The starting design was a 68-residue minibinder modelled against a bacterial acylphosphatase, with its third strand lying along the edge of the target's β-sheet and its helices making contact on either side.

Target sequence: MCRLIAIVRGRVQGVGYRMFVLEHAQRLGLTGYVRNLPDGEVEVVAEGREEALQSLLTYLHRGPLGAIVREVETYWSEPTGAFDRFFIAR

Starting binder sequence: IPESQRRYLTVYAPSGEIEEFVYGASALAEALAKMREILRANPGSVVRFERRKPDRAARRRAERRLAQ

Here is the predicted structure of the unmutated complex.
């Protein structure tokens, strides 16, 4: 079990990126959230098994059609256990 | 390890201590195993694992994550 924080930069807002993340994170059994940041980035916070988090990270680098992902900055830490589902946050 | 293949695993402790490990691009499993070891032994630490050596902005971002 681990916590991943990913900051995604590029053309990633207004292109269905958050829905793409939600669908894959839920299928992978991860908890946490995805949200748009004011500077045009997307923040993903996910907790779960390391293997599932690595799979999510692969999806984050790709994104949906219409997205251009220029960078994914990652931070790893101990899980907080703060989430019971994966959701789109404000 | 050639510079183009370097990956930087940086550990930010709650104490403010910073520790850095360098891995080759083919050594992902070793880097992940080290990360698990560090996080288990040092709860509250944050680990960054990137192709670029952290700059001051990356350090400030990592330090903000320590509060979470």
């Amino acid at each position: 079990m681990c916590r991943l924080i990913a900051i995604v930069r590029g053309r990633v807002q207004g292109v269905g990126y958050r829905m793409f993340v939600l669908e894959h994170a839920q299928r992978l059994g991860l908890t946490g959230y995805v949200r748009n940041l004011p500077d045009g980035e997307v923040e993903v916070v996910a907790e779960g098994r390391e293997e599932a988090l690595q799979s999510l990270l692969t999806y984050l680098h790709r994104g949906p059609l219409g997205a251009i992902v220029r960078e994914v900055e990652t931070y790893w830490s101990e899980p907080t256990g703060a989430f019971d589902r994966f959701f789109i946050a404000r | 390890i050639p510079e183009s293949q370097r990956r930087y695993l940086t550990v930010y402790a709650p104490s403010g201590e910073i520790e850095e490990f360098v891995y080759g691009a083919s050594a992902l499993a070793e880097a992940l195993a080290k990360m698990r070891e560090i996080l288990r032994a040092n709860p509250g630490s944050v680990v960054r694992f990137e192709r670029r050596k952290p700059d001051r902005a990356a350090r400030r971002r990592a330090e903000r994550r320590l509060a979470q």

Binder V47 paired its backbone with target W76. From helix 1, binder M35 and L39 rested against that same tryptophan, while L32 and R36 reached a target helix. From helix 2, binder A62 and R65 covered target Y75. The structures and effects described here are all model predictions, and none has been tested experimentally. Each mutant was made from, and compared with, the best design up to that point, which I'll call the baseline.

S45M changed a binder loop serine that only grazed target W76 and S77. According to the prediction, it made the binder worse at holding the target, so the serine stayed. The mutant could not be placed reliably, which left no contacts to explain the loss.

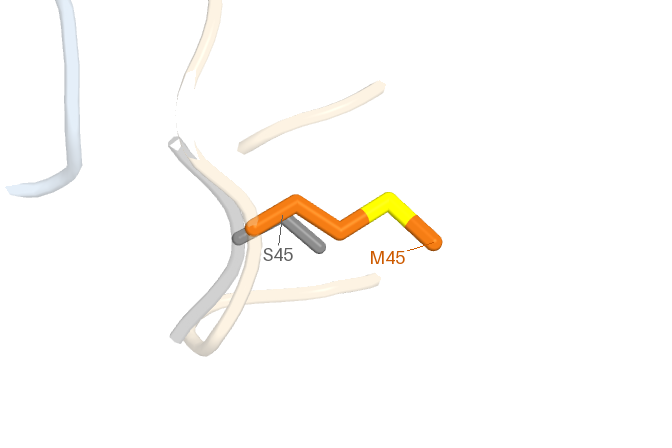
Binder S45M, with the old side chain in gray and the new one in orange; target residues are blue in the close-ups, though none is near enough to appear here. Dashes in these pictures mark polar contacts in a single prediction; the text follows the consensus of the predictions, so the two can differ.

E50Q removed the charge from a binder glutamate on strand 3 that hydrogen-bonded to target T74, including its backbone. What this did to predicted binding was leave it about as it was, and it was not kept. The pose was uncertain, but the tie suggests that the charge mattered little on a side chain of this length.

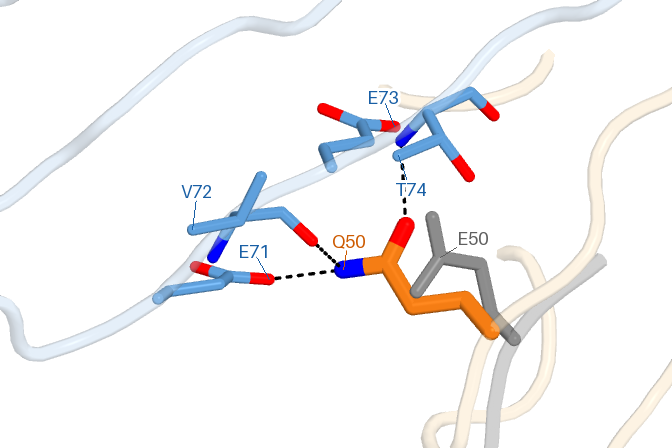
Binder E50Q beside target E71, V72, E73 and T74.

F49I replaced a phenylalanine on binder strand 3 that made only slight contact with target T74. The verdict was a probable improvement, and this became the baseline. The isoleucine hardly touched T74 either, but binder R48 now leaned on target E73, and binder E50 lost its hydrogen bonds to T74. The contacts don't clearly explain the gain; a β-branched residue may simply have suited the strand better.

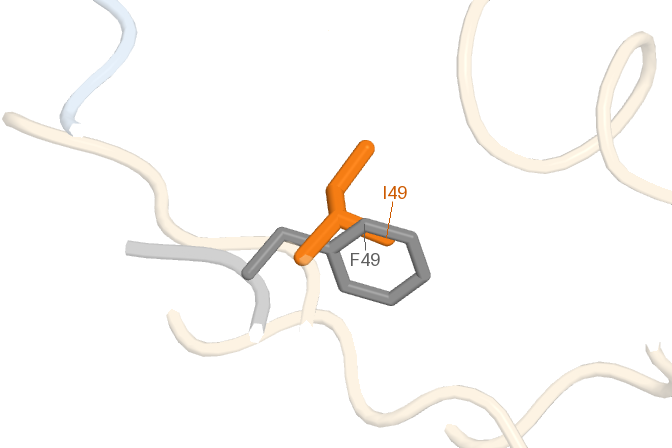
Binder F49I, with no target residue near enough to be drawn.

R65I altered binder helix 2, where the arginine lay against target I5 and Y75 and formed a salt bridge with target E43. Predicted binding afterward was greatly improved, and the mutation was carried forward. The isoleucine kept the I5 and Y75 contacts without the salt bridge. Among other shifts, binder A58 gained a backbone hydrogen bond to target Y75, and binder E50 regained its bond to the T74 backbone. Target I5 and Y75 offer a largely nonpolar surface, which probably favored a compact hydrocarbon over a long, flexible, charged side chain.

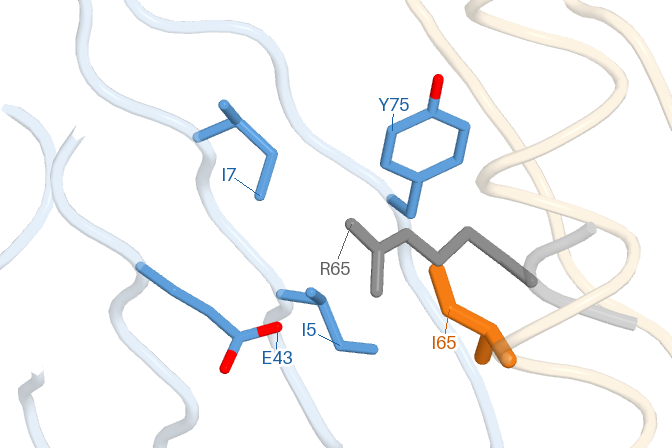
Binder R65I with target I5, I7, E43 and Y75.

L39F/E50K changed a binder helix 1 leucine then touching target S77, along with the strand glutamate that contacted target E73 and hydrogen-bonded to T74. Relative to the baseline, the pair greatly weakened the modelled association and was dropped. The new contacts looked attractive: F39 reached target W76, S77 and E78, and K50 formed salt bridges with target E71 and E73. However, the lysine also sat near the positive target R9, binder R52 lost its salt bridge to E71, and binder A58 lost its bond to Y75. The new ion pairs may have come at the expense of existing interactions, though neither mutation can be blamed alone.

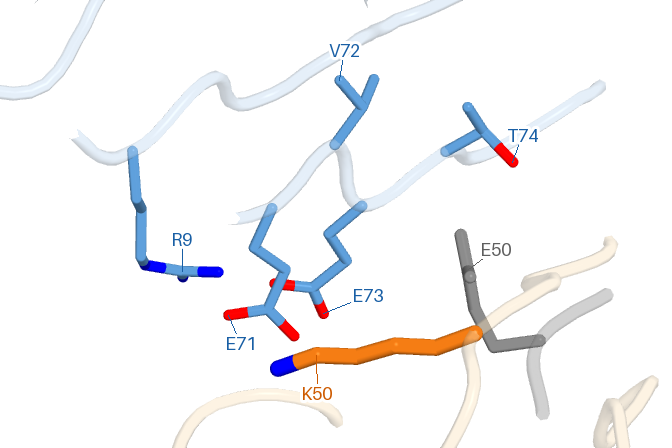
Binder E50K, from L39F/E50K, with target R9 and E71 through T74.

I49V trimmed a carbon from the binder isoleucine that skimmed target T74. This was predicted to make binding weaker, so I49 remained. The valine made a backbone hydrogen bond to T74, so the contacts don't account for the loss. Since valine is also β-branched, strand preference cannot be the whole story here. Isoleucine may have been the best fit in size, between phenylalanine and valine.

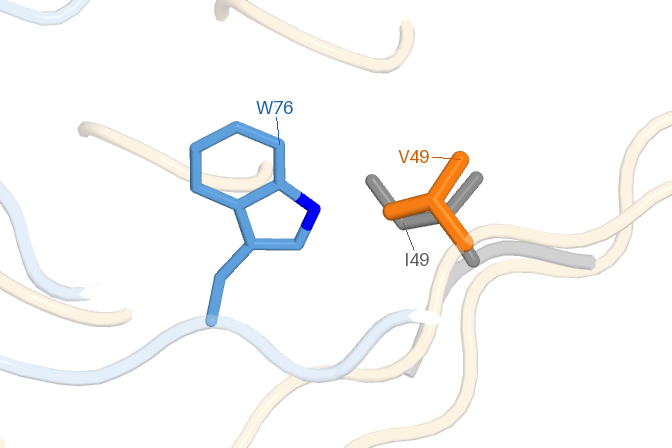
Binder I49V near target W76.

E50D shortened the binder glutamate that lay against target E73 and hydrogen-bonded to T74. According to the prediction, it made the binder far better at holding the target, and it joined the baseline. The aspartate sat against target E71 and E73, despite their like charge, and made no hydrogen bond to T74. Around it, binder R48 gained contact with E73, R52 with E71, and R61 traded a salt bridge with target E41 for one with E43 while leaving the vicinity of target R9. Perhaps the shorter acid helped the nearby arginines settle onto the target. Its own contacts would not have suggested such a gain.

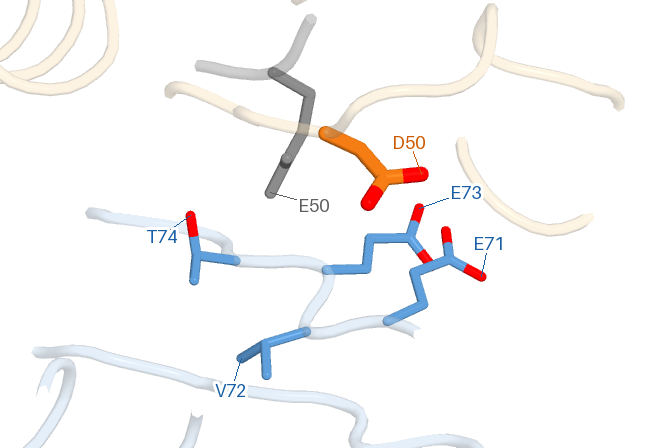
Binder E50D opposite target E71, V72, E73 and T74.

S45Y/Q68W put aromatics at two binder loop positions, where S45 brushed target W76 and S77 and the terminal Q68 hydrogen-bonded to target R3. What the pair did to computed binding was weaken it, and the baseline stood. W68 lay against target R3, I5 and V45 but lacked the hydrogen bond, while Y45 remained peripheral. Binder L32 also lost contact with target W76, and D50 with target E71. The added bulk may have disturbed the fit elsewhere, but the two mutations were not separated.

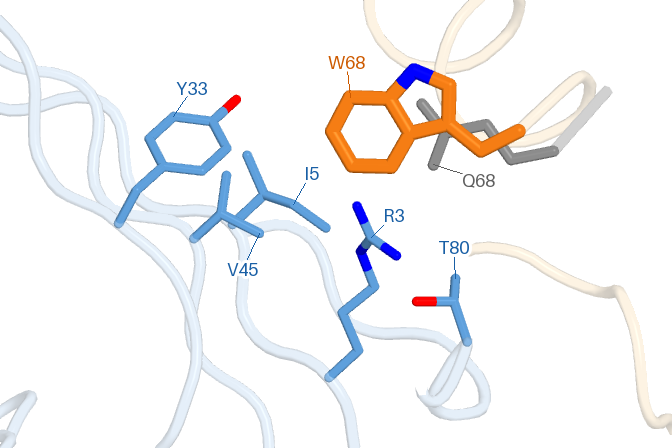
Binder Q68W, from S45Y/Q68W, with target R3, I5, Y33, V45 and T80.

R36M replaced a binder helix 1 arginine that rested on the target's E50. It came out as a probable wash and was not adopted. Methionine touched the same residue, which suggests that the length of the side chain served here about as well without the charge.

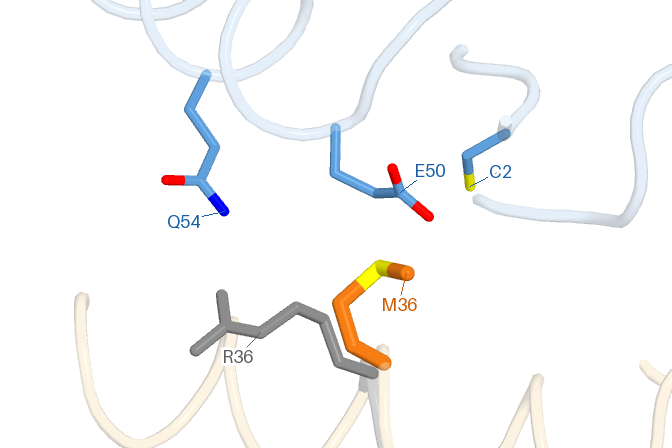
Binder R36M with target C2, E50 and Q54.

L32H/R61L changed both binder helices. L32 had touched target Q54 and W76, while R61 lay on target I7 and Y75 and formed a salt bridge with E43. Predicted binding after the double mutation was improved, and both were carried forward. H32 kept the same neighbors, and L61 kept I7 and Y75 while giving up the salt bridge. It is tempting to see a repeat of R65I, with a hydrocarbon suiting the same nonpolar face, but no mutant isolated either half.

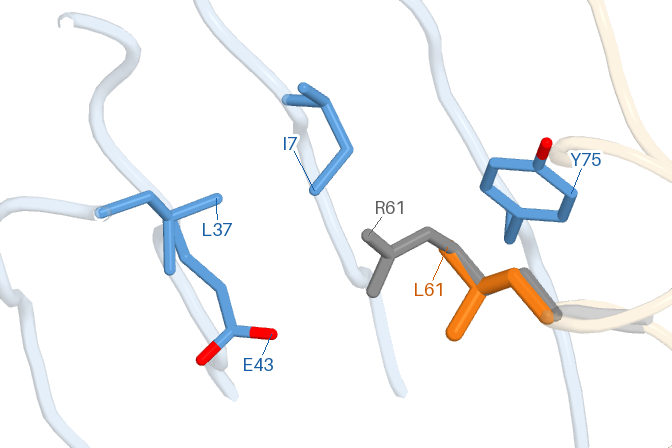
Binder R61L, from L32H/R61L, with target I7, L37, E43 and Y75.

I18V shortened a residue on binder strand 2 that had no persistent contact with the target. Relative to the baseline, it did not appreciably alter the predicted association, and I18 was retained. The valine made no lasting contact either, as one might expect of a conservative change outside the interface.

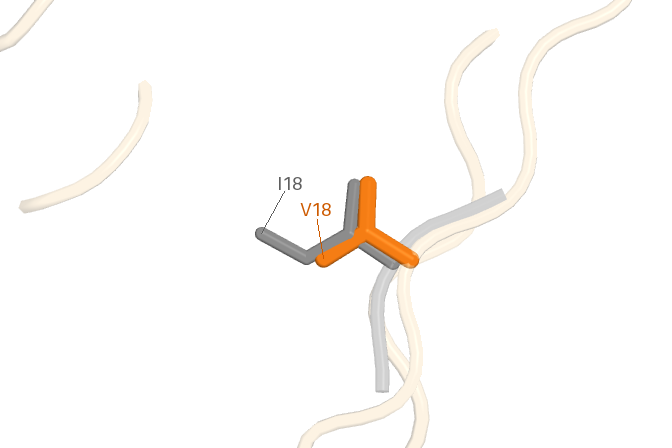
Binder I18V, with no target residue within drawing distance.

I65S put a small polar residue where the binder isoleucine covered target I5 and Y75. The model expected this to make binding much weaker, and it was discarded. Serine only just reached I5 and no longer touched Y75. Taken with the arginine result, this suggests that the position needed nonpolar bulk, and that merely removing the charge was not enough.

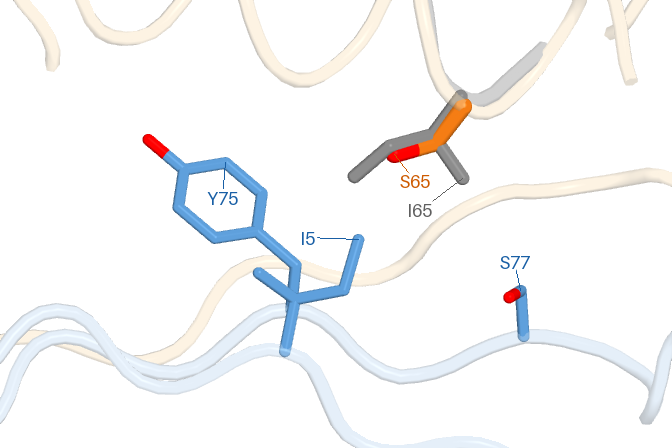
Binder I65S with target I5, Y75 and S77.

V47E introduced a charge on binder strand 3, at the valine whose backbone paired with target W76. According to the prediction, it made the binder far worse at holding the target, so V47 stayed. No dependable pose emerged. Backbone hydrogen bonds still rely on side chains to hold a strand in shape, and glutamate, being charged and a poorer strand former, may have undermined the pairing.

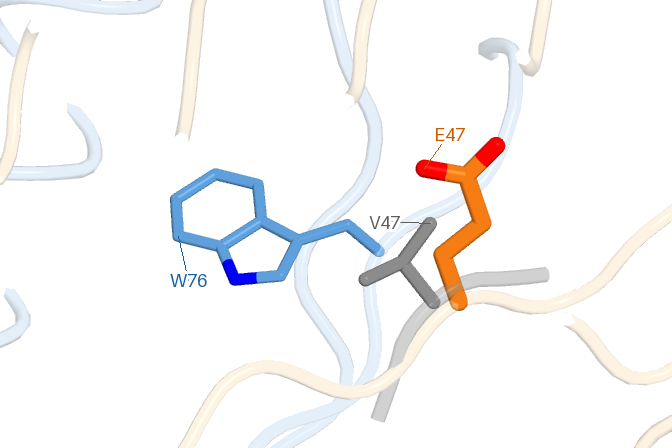
Binder V47E next to target W76.

R51E reversed the charge of a binder loop residue in glancing contact with target R70 and E71. Its effect on predicted binding was to leave it roughly as it was, and the baseline did not change. The glutamate sat near the like-charged target E71, apparently at little cost, perhaps because water screened the charges at this edge of the interface.

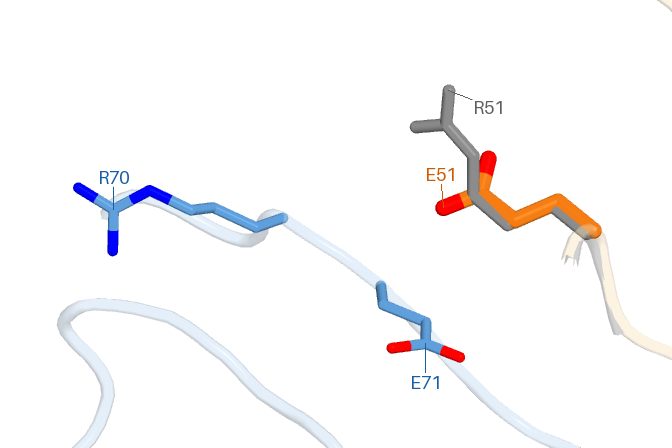
Binder R51E with target R70 and E71.

L39T changed the binder helix 1 leucine that now sat against target W76 and S77. The result was a probable impairment, so the leucine was kept. Threonine made only faint contact with target W76 and E78, and was likely too short and polar to cover the tryptophan as leucine had.

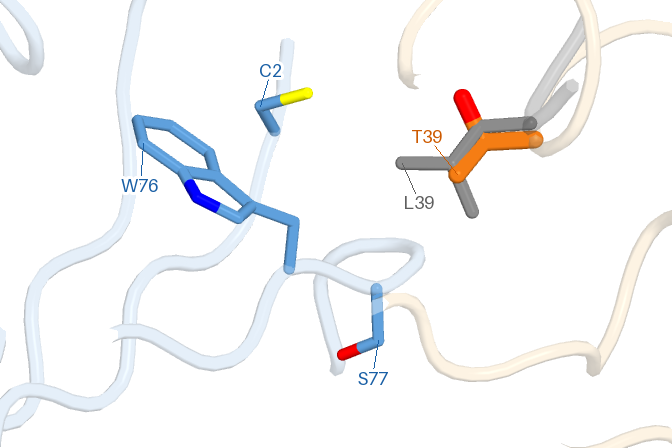
Binder L39T with target C2, W76 and S77.

D50T replaced the binder aspartate lying against target E71 and E73 with a neutral residue. Predicted binding afterward was sharply reduced, and D50 stayed. Threonine hydrogen-bonded to E71 and still touched E73, but binder R48 lost its packing against E73 and gained a hydrogen bond to target Y75. This fits the idea that aspartate helped position R48, although that remains an inference. Relieving an apparent charge clash did not pay here.

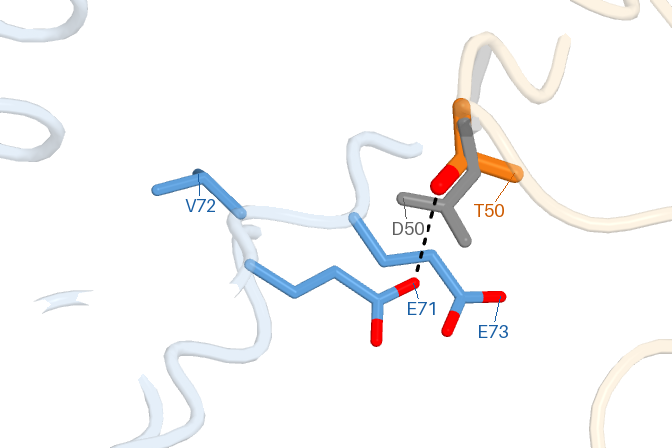
Binder D50T with target E71, V72 and E73.

R36M came up again, now on the baseline containing L32H/R61L, where the binder arginine still touched target E50. Adding it was predicted to make binding essentially no different, and R36 remained. Methionine preserved the contact as before, so the position appeared tolerant in both backgrounds.

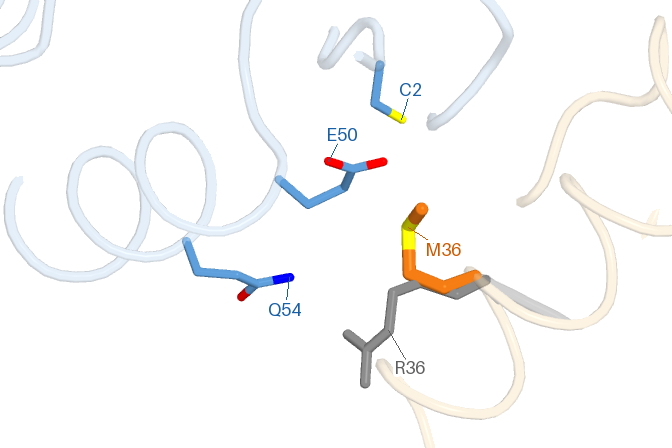
Binder R36M in this background, with target C2, E50 and Q54.

The best design overall was L32H/F49I/E50D/R61L/R65I, which had a confidently modelled interface and ranked far above the start in predicted binding.

Its sequence: IPESQRRYLTVYAPSGEIEEFVYGASALAEAHAKMREILRANPGSVVRIDRRKPDRAARRLAERILAQ

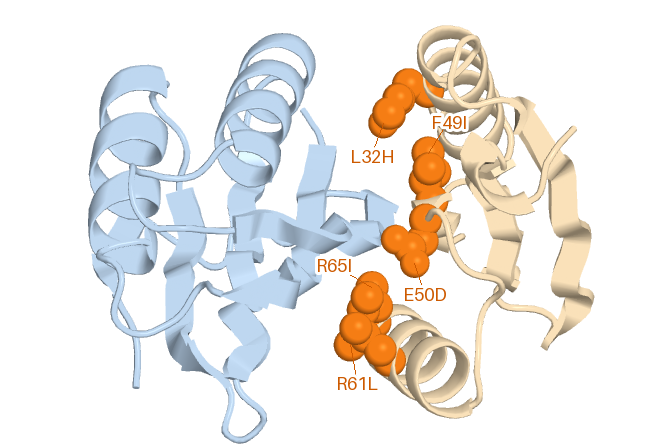
The whole final complex, with the target in pale blue, the binder in pale orange and the side chains that differ from the start as orange spheres.

For this target, the predictions favored a binder strand paired with the backbone of target T74 and W76, with valine at binder 47 and isoleucine at 49. They also favored nonpolar cover on both sides of that strand. Binder M35 and L39 lay on target W76, while L61, A62 and I65 covered the patch formed by target I5, I7 and Y75. The evidence for a hydrophobic side chain was strongest at 65, whereas H32 and L61 were supported only as a pair. Opposite target E71 and E73, the preferred arrangement was a short aspartate at binder 50, flanked by R48 and R52, which supplied the salt bridges.

Binder positions 18, 36 and 51 tolerated the substitutions tried. The predictions argued against glutamate at 47, phenylalanine or valine at 49, threonine at 50, and small polar residues at 39 or 65. Larger residues at 45 also fared poorly, alone or together with Q68W, as did L39F/E50K, so extra bulk or an apparently complementary charge should be judged by what it does to the neighboring contacts as well as by those it adds.